Sequence changes at a VH/VL interface with a PhoU domain-containing protein

The surface covered by the binder is a helical face of the PhoU domain-containing protein from Nitrososphaerota. A greasy strip runs along it, with acidic side chains towards one end and a mixed patch, rich in arginine, towards the other. The binder is an antibody Fv, made of the chains VH and VL. All structures and binding effects given here are computed predictions; none has been measured.

Target: MAHVAKPLDNTLEAFQNIEDAISDIRSQKNVMTNPAMISDYDKILAYLEKASDDLINAIVIFRRHEGSL

Starting design: VH: QVQLQESGPGLVKPSETLSLTCAVSGYSISSGYLWGWIRQPPGKGLEWIGSIYKSGRTSYNPSLKSRVTISVDTSKNQFSLKLSSVTAADTAVYYCAGDNELRLDFDNWGQGTLVTVSS VL: QSVLTQPPSVSAAPGQKVTISCSGSSSNIGDYYVSWYQQLPGTAPKRLIYDDSYRASGIPDRFSGSKSGTSATLGITGLQTGDEADYYCGTYQSGSGIVFGGGTKLEIK

Backbone model:
Amino acid sequence: MAHVAKPLDNTLEAFQNIEDAISDIRSQKNVMTNPAMISDYDKILAYLEKASDDLINAIVIFRRHEGSL
Amino acid sequence: QVQLQESGPGLVKPSETLSLTCAVSGYSISSGYLWGWIRQPPGKGLEWIGSIYKSGRTSYNPSLKSRVTISVDTSKNQFSLKLSSVTAADTAVYYCAGDNELRLDFDNWGQGTLVTVSS
Amino acid sequence: QSVLTQPPSVSAAPGQKVTISCSGSSSNIGDYYVSWYQQLPGTAPKRLIYDDSYRASGIPDRFSGSKSGTSATLGITGLQTGDEADYYCGTYQSGSGIVFGGGTKLEIK
């Protein structure tokens, strides 16, 4: 059975999962010596950080309707 | 329940770096969303300095950004503030706080610690 | 000064009611939820209200919050001497991060 607040809860969980991925990628990058791999990890981080920001905006919109969900 | 405790030197000389640590207990930093620093000059209002996510990603007040570094150590369950090139204008009570629901507000605050910038 | 404007002070007698305003813009109060904080003398701020109008845990129902357009209001009824404090609104400002109002001193006379 669908929970009224379930999409918001799933979006909050997605945010936490992206933050975990960012944390893991930063940790791996910190011990890297290959410049090409470091450059690629920086690009991945940029995409994930953008996604994290977009999820925050989505969560703000969900909460405008929290009482209606 | 979540408890936050600021620590660090209460006196800092002009042009030096203010350095504070917030110890979090009763809760894992990794379970929260944002961890922030706020300051309040004596007799004045609250000013947000910046916040950090568990990932180490930061967001800073644009007026302070060039002088601020916030860091997190999840293994110690602590996060820290460094504010460089201080002047008397940086004299304030410094609070750490948590946003444990991603509401872009602070639902739990430390007790605050006064930092005086004086020669 | 602050992008969120609050009156510097308000006062009322015990048992009365006050409102504290917080005026902002479409890029903060208009787009984002408002929280209210109480700071008793010599203590850290405590969150009273979140998401414009929801009371934080343990906050009595004589505290209320509301929003209309780009303005937010904290209401306090049944004023007690223990309510004498500074009150701050807070929200998110697009492009700047978290912002607070200048604060309002509530005096109980």
């Amino acid at each position: 059975m669908a929970h009224v607040a379930k999409p918001l809860d799933n979006t909050l969980e997605a945010f936490q999962n992206i933050e975990d991925a960012i944390s893991d990628i930063r940790s791996q990058k910190n011990v890297m010596t290959n410049p090409a791999m470091i450059s690629d990890y920086d690009k991945i981080l940029a995409y994930l950080e953008k996604a994290s920001d977009d999820l925050i905006n989505a969560i703000v919109i969900f909460r405008r309707h929290e009482g209606s969900l | 329940q979540v408890q936050l405790q600021e620590s660090g030197p209460g006196l800092v000389k002009p042009s030096e770096t203010l350095s504070l640590t917030c110890a979090v207990s009763g809760y894992s930093i990794s379970s929260g969303y944002l961890w922030g620093w706020i300051r309040q000059p004596p007799g004045k209002g609250l000013e947000w300095i910046g916040s950090i996510y568990k990932s180490g990603r930061t967001s800073y007040n644009p007026s302070l950004k060039s002088r601020v570094t916030i860091s997190v150590d999840t293994s110690k369950n602590q996060f820290s503030l460094k504010l460089s090139s201080v002047t008397a204008a940086d004299t304030a009570v410094y609070y750490c706080a948590g946003d444990n629901e991603l509401r872009l507000d602070f639902d739990n605050w430390g007790q605050g610690t006064l930092v005086t910038v004086s020669s | 000064q602050s992008v969120l404007t609050q009156p510097p002070s308000v006062s009322a007698a015990p048992g009365q009611k006050v409102t504290i305003s917080c005026s902002g813009s479409s890029s903060n109060i208009g787009d984002y939820y408002v929280s209210w904080y109480q700071q008793l003398p010599g203590t850290a701020p405590k969150r009273l209200i979140y998401d414009d109008s929801y009371r934080a845990s343990g906050i009595p129902d004589r505290f209320s919050g509301s929003k209309s357009g780009t303005s937010a209001t904290l209401g306090i009824t049944g004023l007690q001497t223990g309510d004498e404090a500074d009150y701050y609104c807070g929200t998110y400002q697009s492009g700047s991060g978290i912002v607070f109002g200048g604060g309002t001193k509530l005096e109980i006379k």

Residues are numbered sequentially along each chain as shown, not by an antibody scheme. The greasy strip comprises target L12, F15, I56 and V60. In the starting design, VH Y33, Y53, L102 and L104 cover much of it. VH K54 and R57 pair with the acidic residues E19, D20 and D53, and VH S55 sits against E19, I22 and S23. At the other end, VH R103 pairs with target E66, while VL Y33 lies against target R63 and R64. Each design below is compared with the template, the best design so far.

1. The first design carries VH Y33L, in the first VH loop. Tyrosine there lies against target L12, F15 and Q16. On the predictions, I'd call Y33L a loser for binding the target. Leucine still meets F15 and Q16 but no longer reaches L12, and nearby hydrogen bonds from VH G32 and K54 to Q16 disappear. The likely reason is that leucine is smaller and covers less of the strip. The template is unchanged.

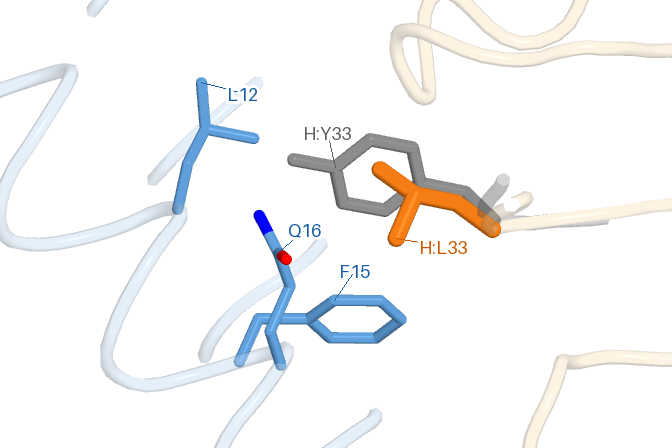
Close-up of VH Y33L beside target L12, F15 and Q16, with the old side chain in gray, the new one in orange and the target's residues in blue. These views use one predicted model apiece and draw its polar contacts as dashes; the text follows the consensus of the predictions, so the two can differ.

2. The next design combines VH G32T + Y33D with VL D51A + Y54S. VH G32 bonds to target Q16 through its backbone, and VH Y33 covers L12, F15 and Q16. VL D51 lies near E66, a like charge, and VL Y54 has no steady contact. When the four mutations are introduced, the complex with the target is predicted to be far weaker. The model does not place this variant reliably, so no new contacts can be read. An aspartate facing greasy L12 and F15 is a plausible contributor, but the mutations are not separated. The template stays.

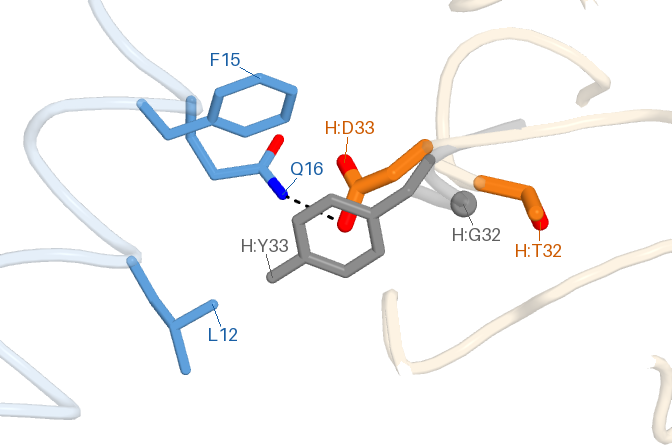
Close-up of VH Y33D and G32T, with target L12, F15 and Q16.

3. VL Y33A changes the first VL loop. This tyrosine lies against target R63 and R64 and hydrogen-bonds to their backbone. Binding by the Y33A variant is predicted to surpass that of the template. Alanine makes no steady contact of its own. Elsewhere, the backbone of VH G56 gains a hydrogen bond to target R26 and VL Y32 gains one to N57, while VH G32 loses its bond to Q16. These gains may help, but the contacts do not fully explain why losing a large side chain is favorable. Y33A is carried forward in the new template.

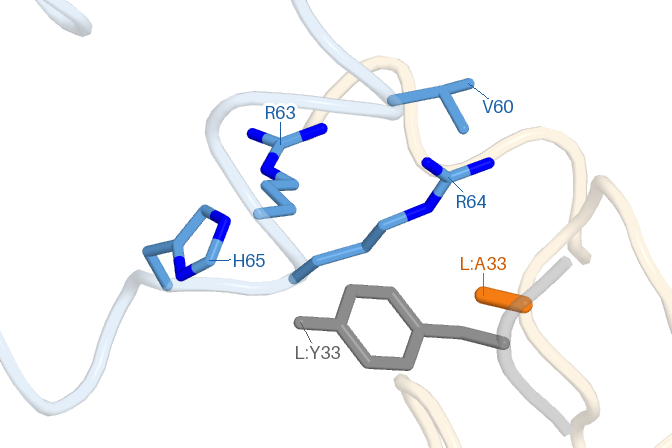
Close-up of VL Y33A, with target V60, R63, R64 and H65.

4. VL Q93E lies in the third VL loop, where glutamine has no steady contact with the target. When Q93E is applied, contact with the target should persist essentially unchanged. Glutamate touches nothing either, so the added negative charge probably has no close partner to act on. The template is kept.

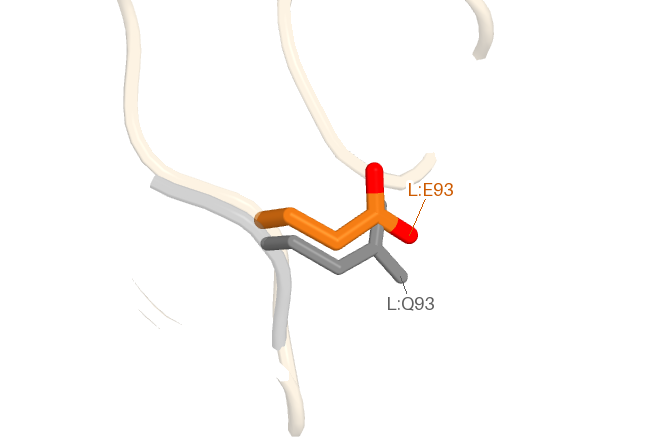
Close-up of VL Q93E, where no target residue is close enough to be drawn.

5. VL A56P replaces an alanine in the second VL loop that also lacks steady target contact. In silico, A56P should not alter affinity for the target appreciably. Proline remains clear of the surface, which probably accounts for the small effect. The template again stands.

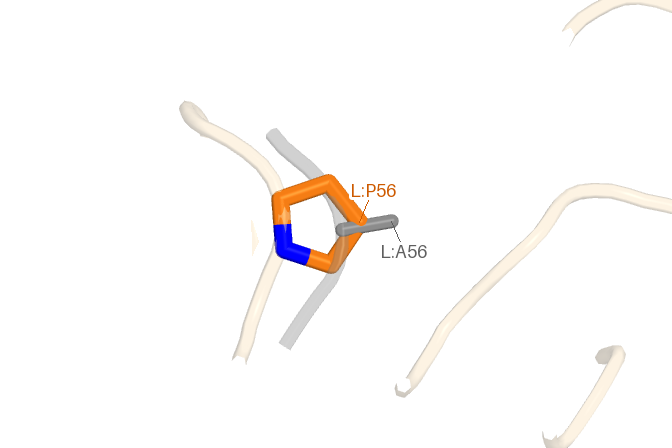
Close-up of VL A56P, where no target residue is close enough to be drawn.

6. Four VH mutations come together here: K54R + S55D + R57Y + L102S. K54 pairs with target D20. S55 hydrogen-bonds to E19 and touches I22 and S23, and R57 pairs with E19 and D53. L102 fills the strip at L12, F15 and I56. The combination yields a binder that, compared to the template, is predicted to grip the target far less firmly. Its pose is too uncertain to show replacement contacts. S55D would set a negative charge beside E19, and R57Y removes a positive one, so lost charge balance is a reasonable inference, though no single mutation can be blamed. The template does not change.

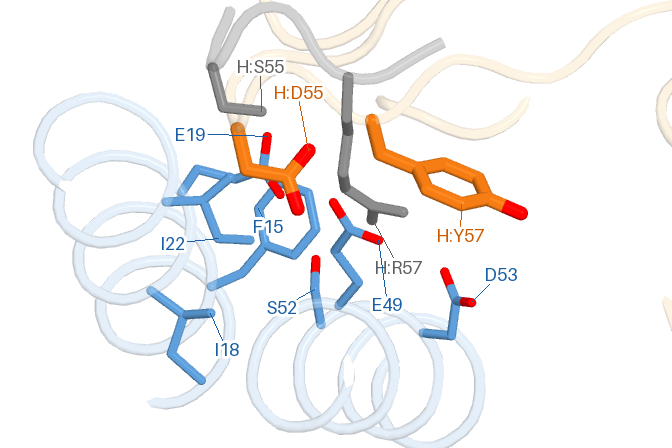
Close-up of VH R57Y and S55D, laid onto the earlier design's pose, with target F15, I18, E19, I22, E49, S52 and D53.

7. This design joins VH R57Q + R103M with VL G30R + Y32F. VH R57 pairs with target E19 and D53, and VH R103 with E66. VL G30 only grazes R64, whereas VL Y32 hydrogen-bonds to N57 and lies on V60. On the predictions, I'd call the combination a clear loser for binding the target. No dependable new contacts emerge. Both VH changes remove a positive charge that faces acidic residues, which may contribute, but the four effects cannot be divided. The template is retained.

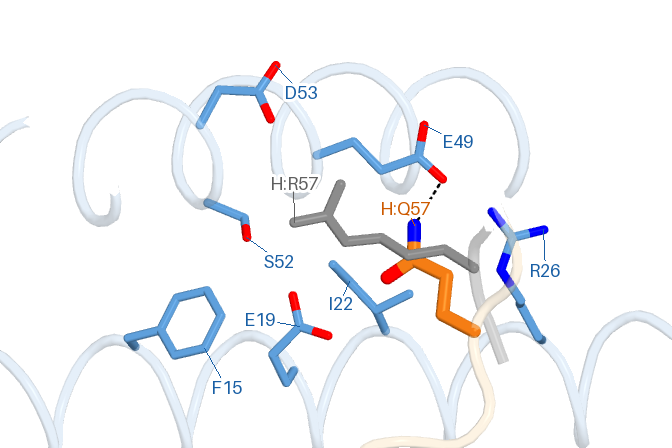
Close-up of VH R57Q, with target F15, E19, I22, R26, E49, S52 and D53.

8. VH N100K falls in the third VH loop, at a residue without steady target contact. When N100K is introduced, the complex with the target is predicted to be weaker. Lysine makes no steady contact itself, but the backbone hydrogen bond from VH L102 to target R63 is lost. A disturbance passed along the loop is possible; the contacts do not establish it. The template remains as before.

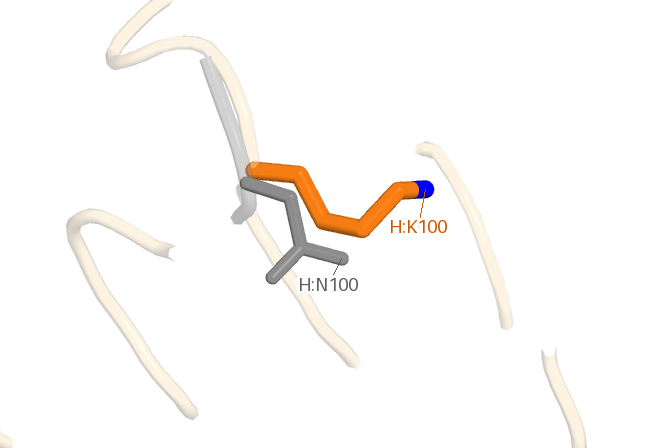
Close-up of VH N100K, where no target residue is close enough to be drawn.

9. VH G56Y alters the second VH loop, where the backbone of glycine hydrogen-bonds to target R26. Binding by the G56Y variant is predicted to trail that of the template by a wide margin. Tyrosine has only a faint contact with R26. VH Y33 also loses L12, VH Y53 loses F15, and VH K54 loses its salt bridge with D20. A large side chain where there was none probably crowds this close-fitting loop. The mutation is not carried forward.

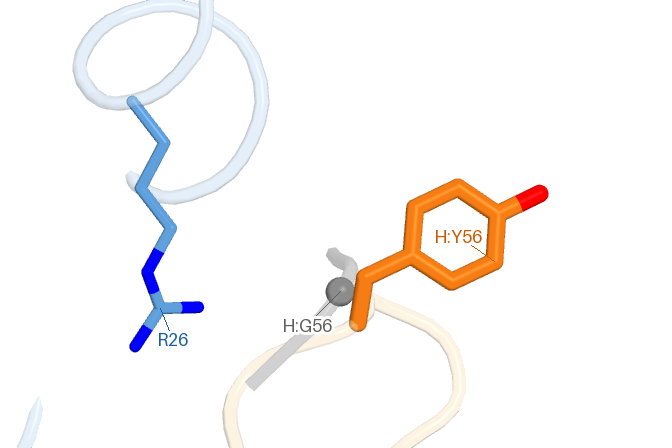
Close-up of VH G56Y, with target R26.

10. VH Y33L + Y53F are combined with VL A33L + A56P. VH Y33 touches target L12, F15 and Q16, and VH Y53 touches F15, E19 and I56. Neither VL alanine has a steady contact. When these mutations are applied, contact with the target should strengthen. VH L33 keeps F15 and Q16, and VH F53 keeps all three of its neighbors. VL L33 now lies against V60, R63 and R64, while VL P56 touches nothing. The added greasy contact from VL L33 is a likely contributor, but the group does not isolate it. All four mutations enter the new template.

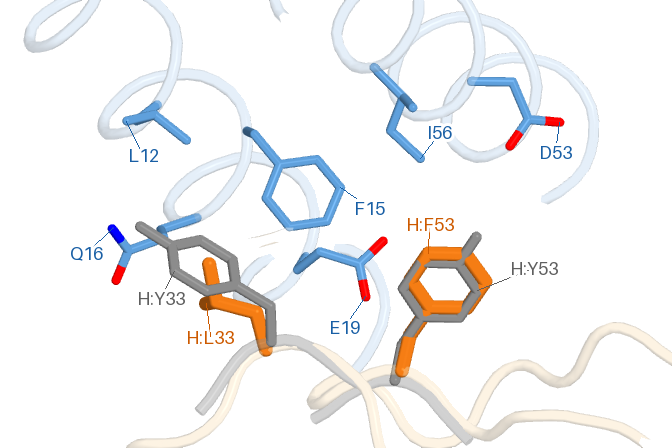
Close-up of VH Y53F and Y33L, with target L12, F15, Q16, E19, D53 and I56.

11. VH S55T is a single change in the second VH loop. Serine hydrogen-bonds to target E19 through both backbone and side chain, and rests against E19, I22 and S23. In silico, S55T should lower affinity for the target substantially. The variant has no reliably modelled pose. Threonine keeps the hydroxyl but is bulkier, so a shortage of room is the likely reason. The template is unaltered.

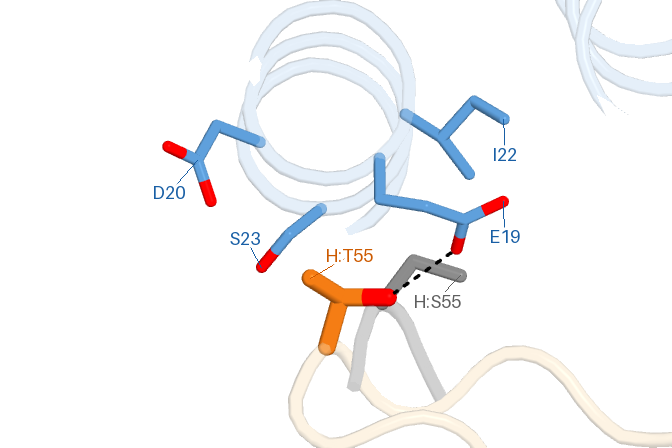
Close-up of VH S55T, with target E19, D20, I22 and S23.

12. The next combination is VH F53Y + K54R + L102P with VL L33A. VH F53 covers target F15, E19 and I56; VH K54 touches E19 and pairs with D20. VH L102 meets F15 and I56 and bonds to R63 through its backbone, and VL L33 covers V60, R63 and R64. Compared to the template, the variant is predicted to grip the target far less firmly. Tyrosine at VH 53 now touches E19 and hydrogen-bonds to target D53, but leaves F15 and I56. Arginine at VH 54 preserves lysine's contacts. Proline at VH 102 keeps the greasy contacts without the backbone bond, and VL A33 has only a trace of contact with V60. Reduced greasy cover is a plausible cause, shared among several changes. The template holds.

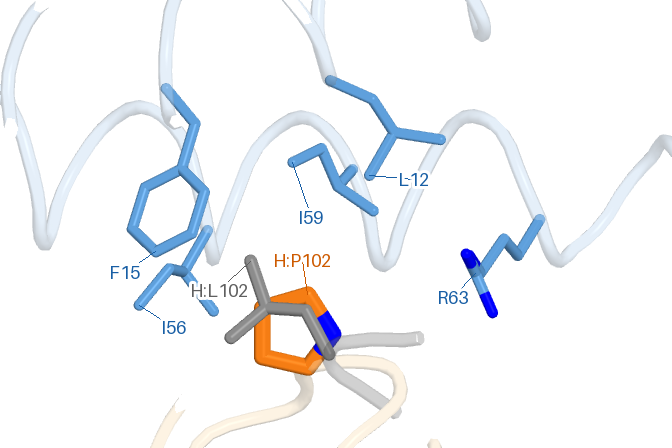
Close-up of VH L102P, with target L12, F15, I56, I59 and R63.

13. VH L102P is now made alone, replacing the leucine that touches target F15 and I56 and bonds to R63 through its backbone. On the predictions, I'd call L102P a marked loser for binding the target. Proline keeps F15 and the backbone bond but loses I56. The salt bridge between VH R103 and E66 also goes, although VL Y54 gains a hydrogen bond to the backbone of E66. Proline's rigidity probably suits this loop poorly. The template is kept.

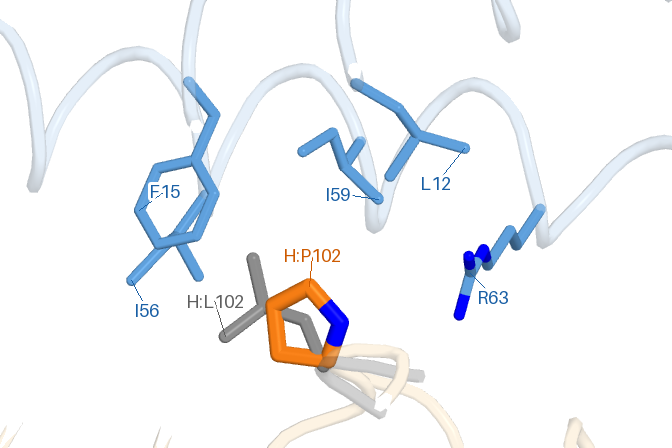
Close-up of VH L102P as a single change, with target L12, F15, I56, I59 and R63.

14. Here VH S55I + G56L + R57M are joined by VL D51S. VH S55 bonds to target E19, the backbone of VH G56 to R26, and VH R57 pairs with E19 and D53. VL D51 touches R63, with E66 close by. When the four are introduced, the complex with the target is predicted to be far weaker. No trustworthy contacts replace the old ones. Greasy side chains in place of serine and arginine cannot supply the same polar and charged contacts, a likely but unseparated cause. The template carries on.

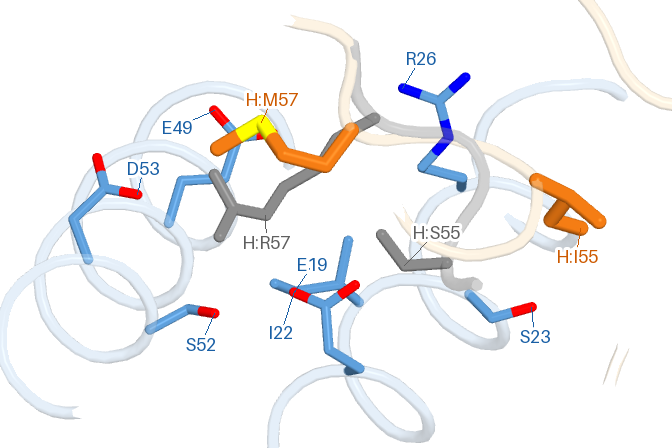
Close-up of VH R57M and S55I, laid onto the earlier design's pose, with target E19, I22, S23, R26, E49, S52 and D53.

15. This design has VH F53D + L104Q and VL Y32I + D51E. VH F53 covers target F15, E19 and I56, and VH L104 also touches I56. VL Y32 bonds to N57 and lies on V60; VL D51 touches R63. Binding by this variant is predicted to trail that of the template by far. The new pose is not dependable. Aspartate at VH 53 would bring a negative charge towards E19 and give up greasy cover, which may contribute, but the mutations remain entangled. The template persists.

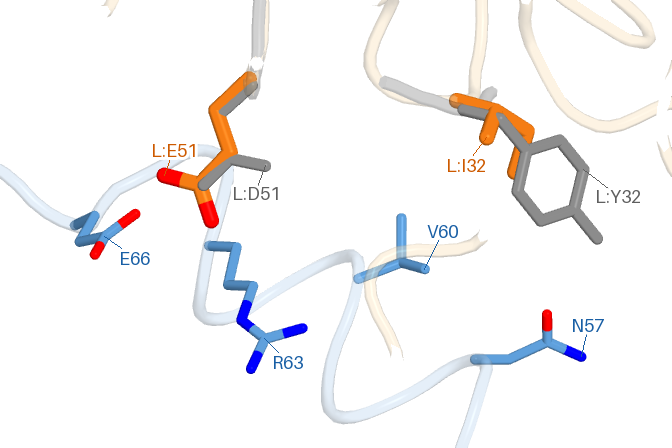
Close-up of VL D51E and Y32I, laid onto the earlier design's pose, with target N57, V60, R63 and E66.

16. VH R103T removes an arginine that pairs with target E66 while lying against R63, a like charge. When R103T is applied, contact with the target should weaken. Threonine still touches R63, and VL D51 gains a salt bridge to R63, but the backbone bonds from VH G56 to R26 and VH L102 to R63 are lost. Being uncharged, threonine cannot replace the salt bridge with E66, which is the likeliest reason. The template stays in place.

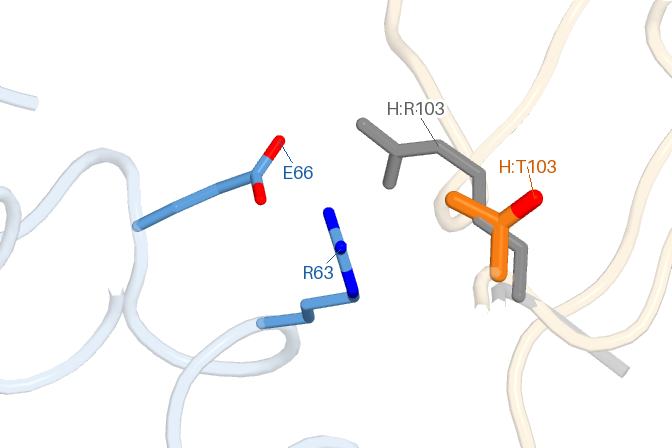
Close-up of VH R103T, with target R63 and E66.

17. VH S55G is combined with VL Y32N + L33A + S94G. VH S55 holds target E19 and touches I22 and S23. VL Y32 meets N57 and V60, VL L33 covers V60, R63 and R64, and VL S94 has no steady contact. In silico, the combination should lower affinity for the target sharply. Glycine keeps only the backbone bond to E19, VL N32 merely skims R64, and VL A33 and G94 make no steady contact. The loss of side-chain contacts in both chains probably matters, with no way to apportion it. The template is not replaced.

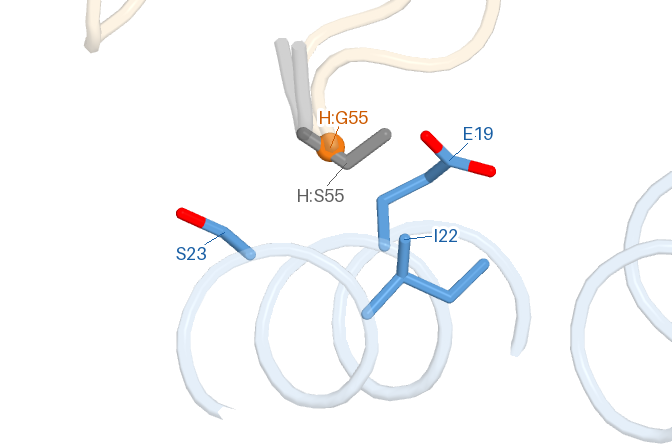
Close-up of VH S55G, with target E19, I22 and S23.

18. VL Y32H changes the tyrosine that hydrogen-bonds to target N57 and lies on V60. Y32H yields a binder that, compared to the template, is predicted to grip the target less firmly. Histidine loses the bond and retains only a slight touch on V60. Its smaller, more polar ring probably covers this greasy residue less well. The mutation is not adopted.

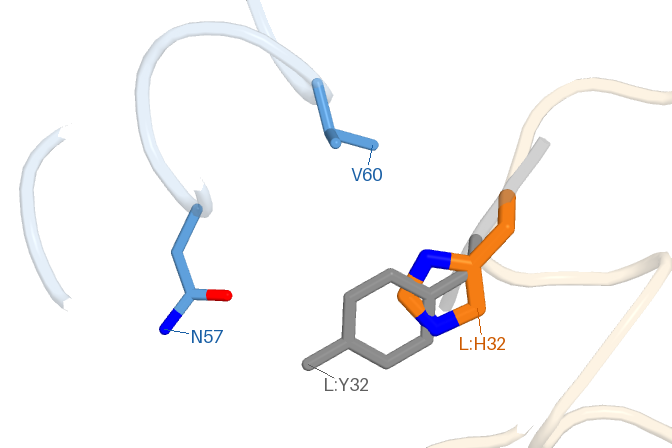
Close-up of VL Y32H, with target N57 and V60.

The best design overall is therefore the one from paragraph 10. It differs from the starting design by VH Y33L + Y53F and VL Y33L + A56P, and is predicted to bind far better, with moderate confidence in its interface.

Final design: VH: QVQLQESGPGLVKPSETLSLTCAVSGYSISSGLLWGWIRQPPGKGLEWIGSIFKSGRTSYNPSLKSRVTISVDTSKNQFSLKLSSVTAADTAVYYCAGDNELRLDFDNWGQGTLVTVSS VL: QSVLTQPPSVSAAPGQKVTISCSGSSSNIGDYLVSWYQQLPGTAPKRLIYDDSYRPSGIPDRFSGSKSGTSATLGITGLQTGDEADYYCGTYQSGSGIVFGGGTKLEIK

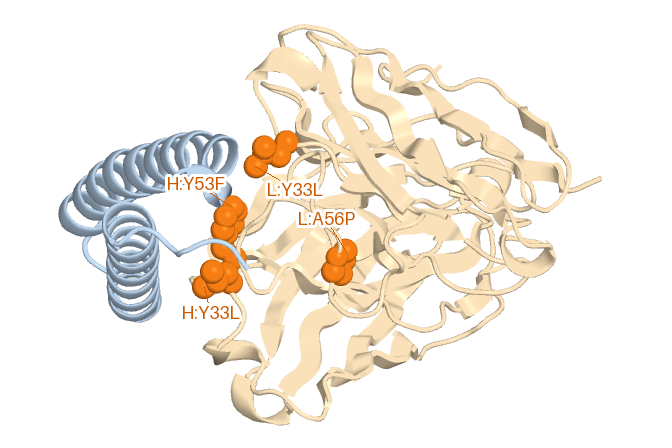
The whole final complex, with the target in pale blue, the binder in pale orange and the side chains that differ from the start as orange spheres.

Taken together, the predictions favor a binder that covers the greasy strip and answers the charges beside it. In the second VH loop, position 55 favors serine: the slightly larger threonine fails alone, and aspartate, isoleucine and glycine fail in groups. Position 56 favors glycine, with tyrosine strongly disfavored. Arginine at VH 57 suits E19 and D53, though its replacements were tested only in groups. An aromatic residue at VH 53 suits F15 and I56; the choice between tyrosine and phenylalanine is unresolved.

In the third VH loop, leucine at 102 is preferred to proline, and a positive charge at 103 suits E66. Lysine at VH 100 is best avoided, even though that position makes no steady contact. On VL, tyrosine at 32 serves N57 and V60 better than histidine. At VL 33, alanine improves on tyrosine, and leucine belongs to the best design, but its own share is unknown. The same doubt applies to leucine at VH 33, which is unfavorable alone in the starting design yet present in the best one. VL 56 and 93 appear tolerant of the single changes tried, and offer little direct hold on the target.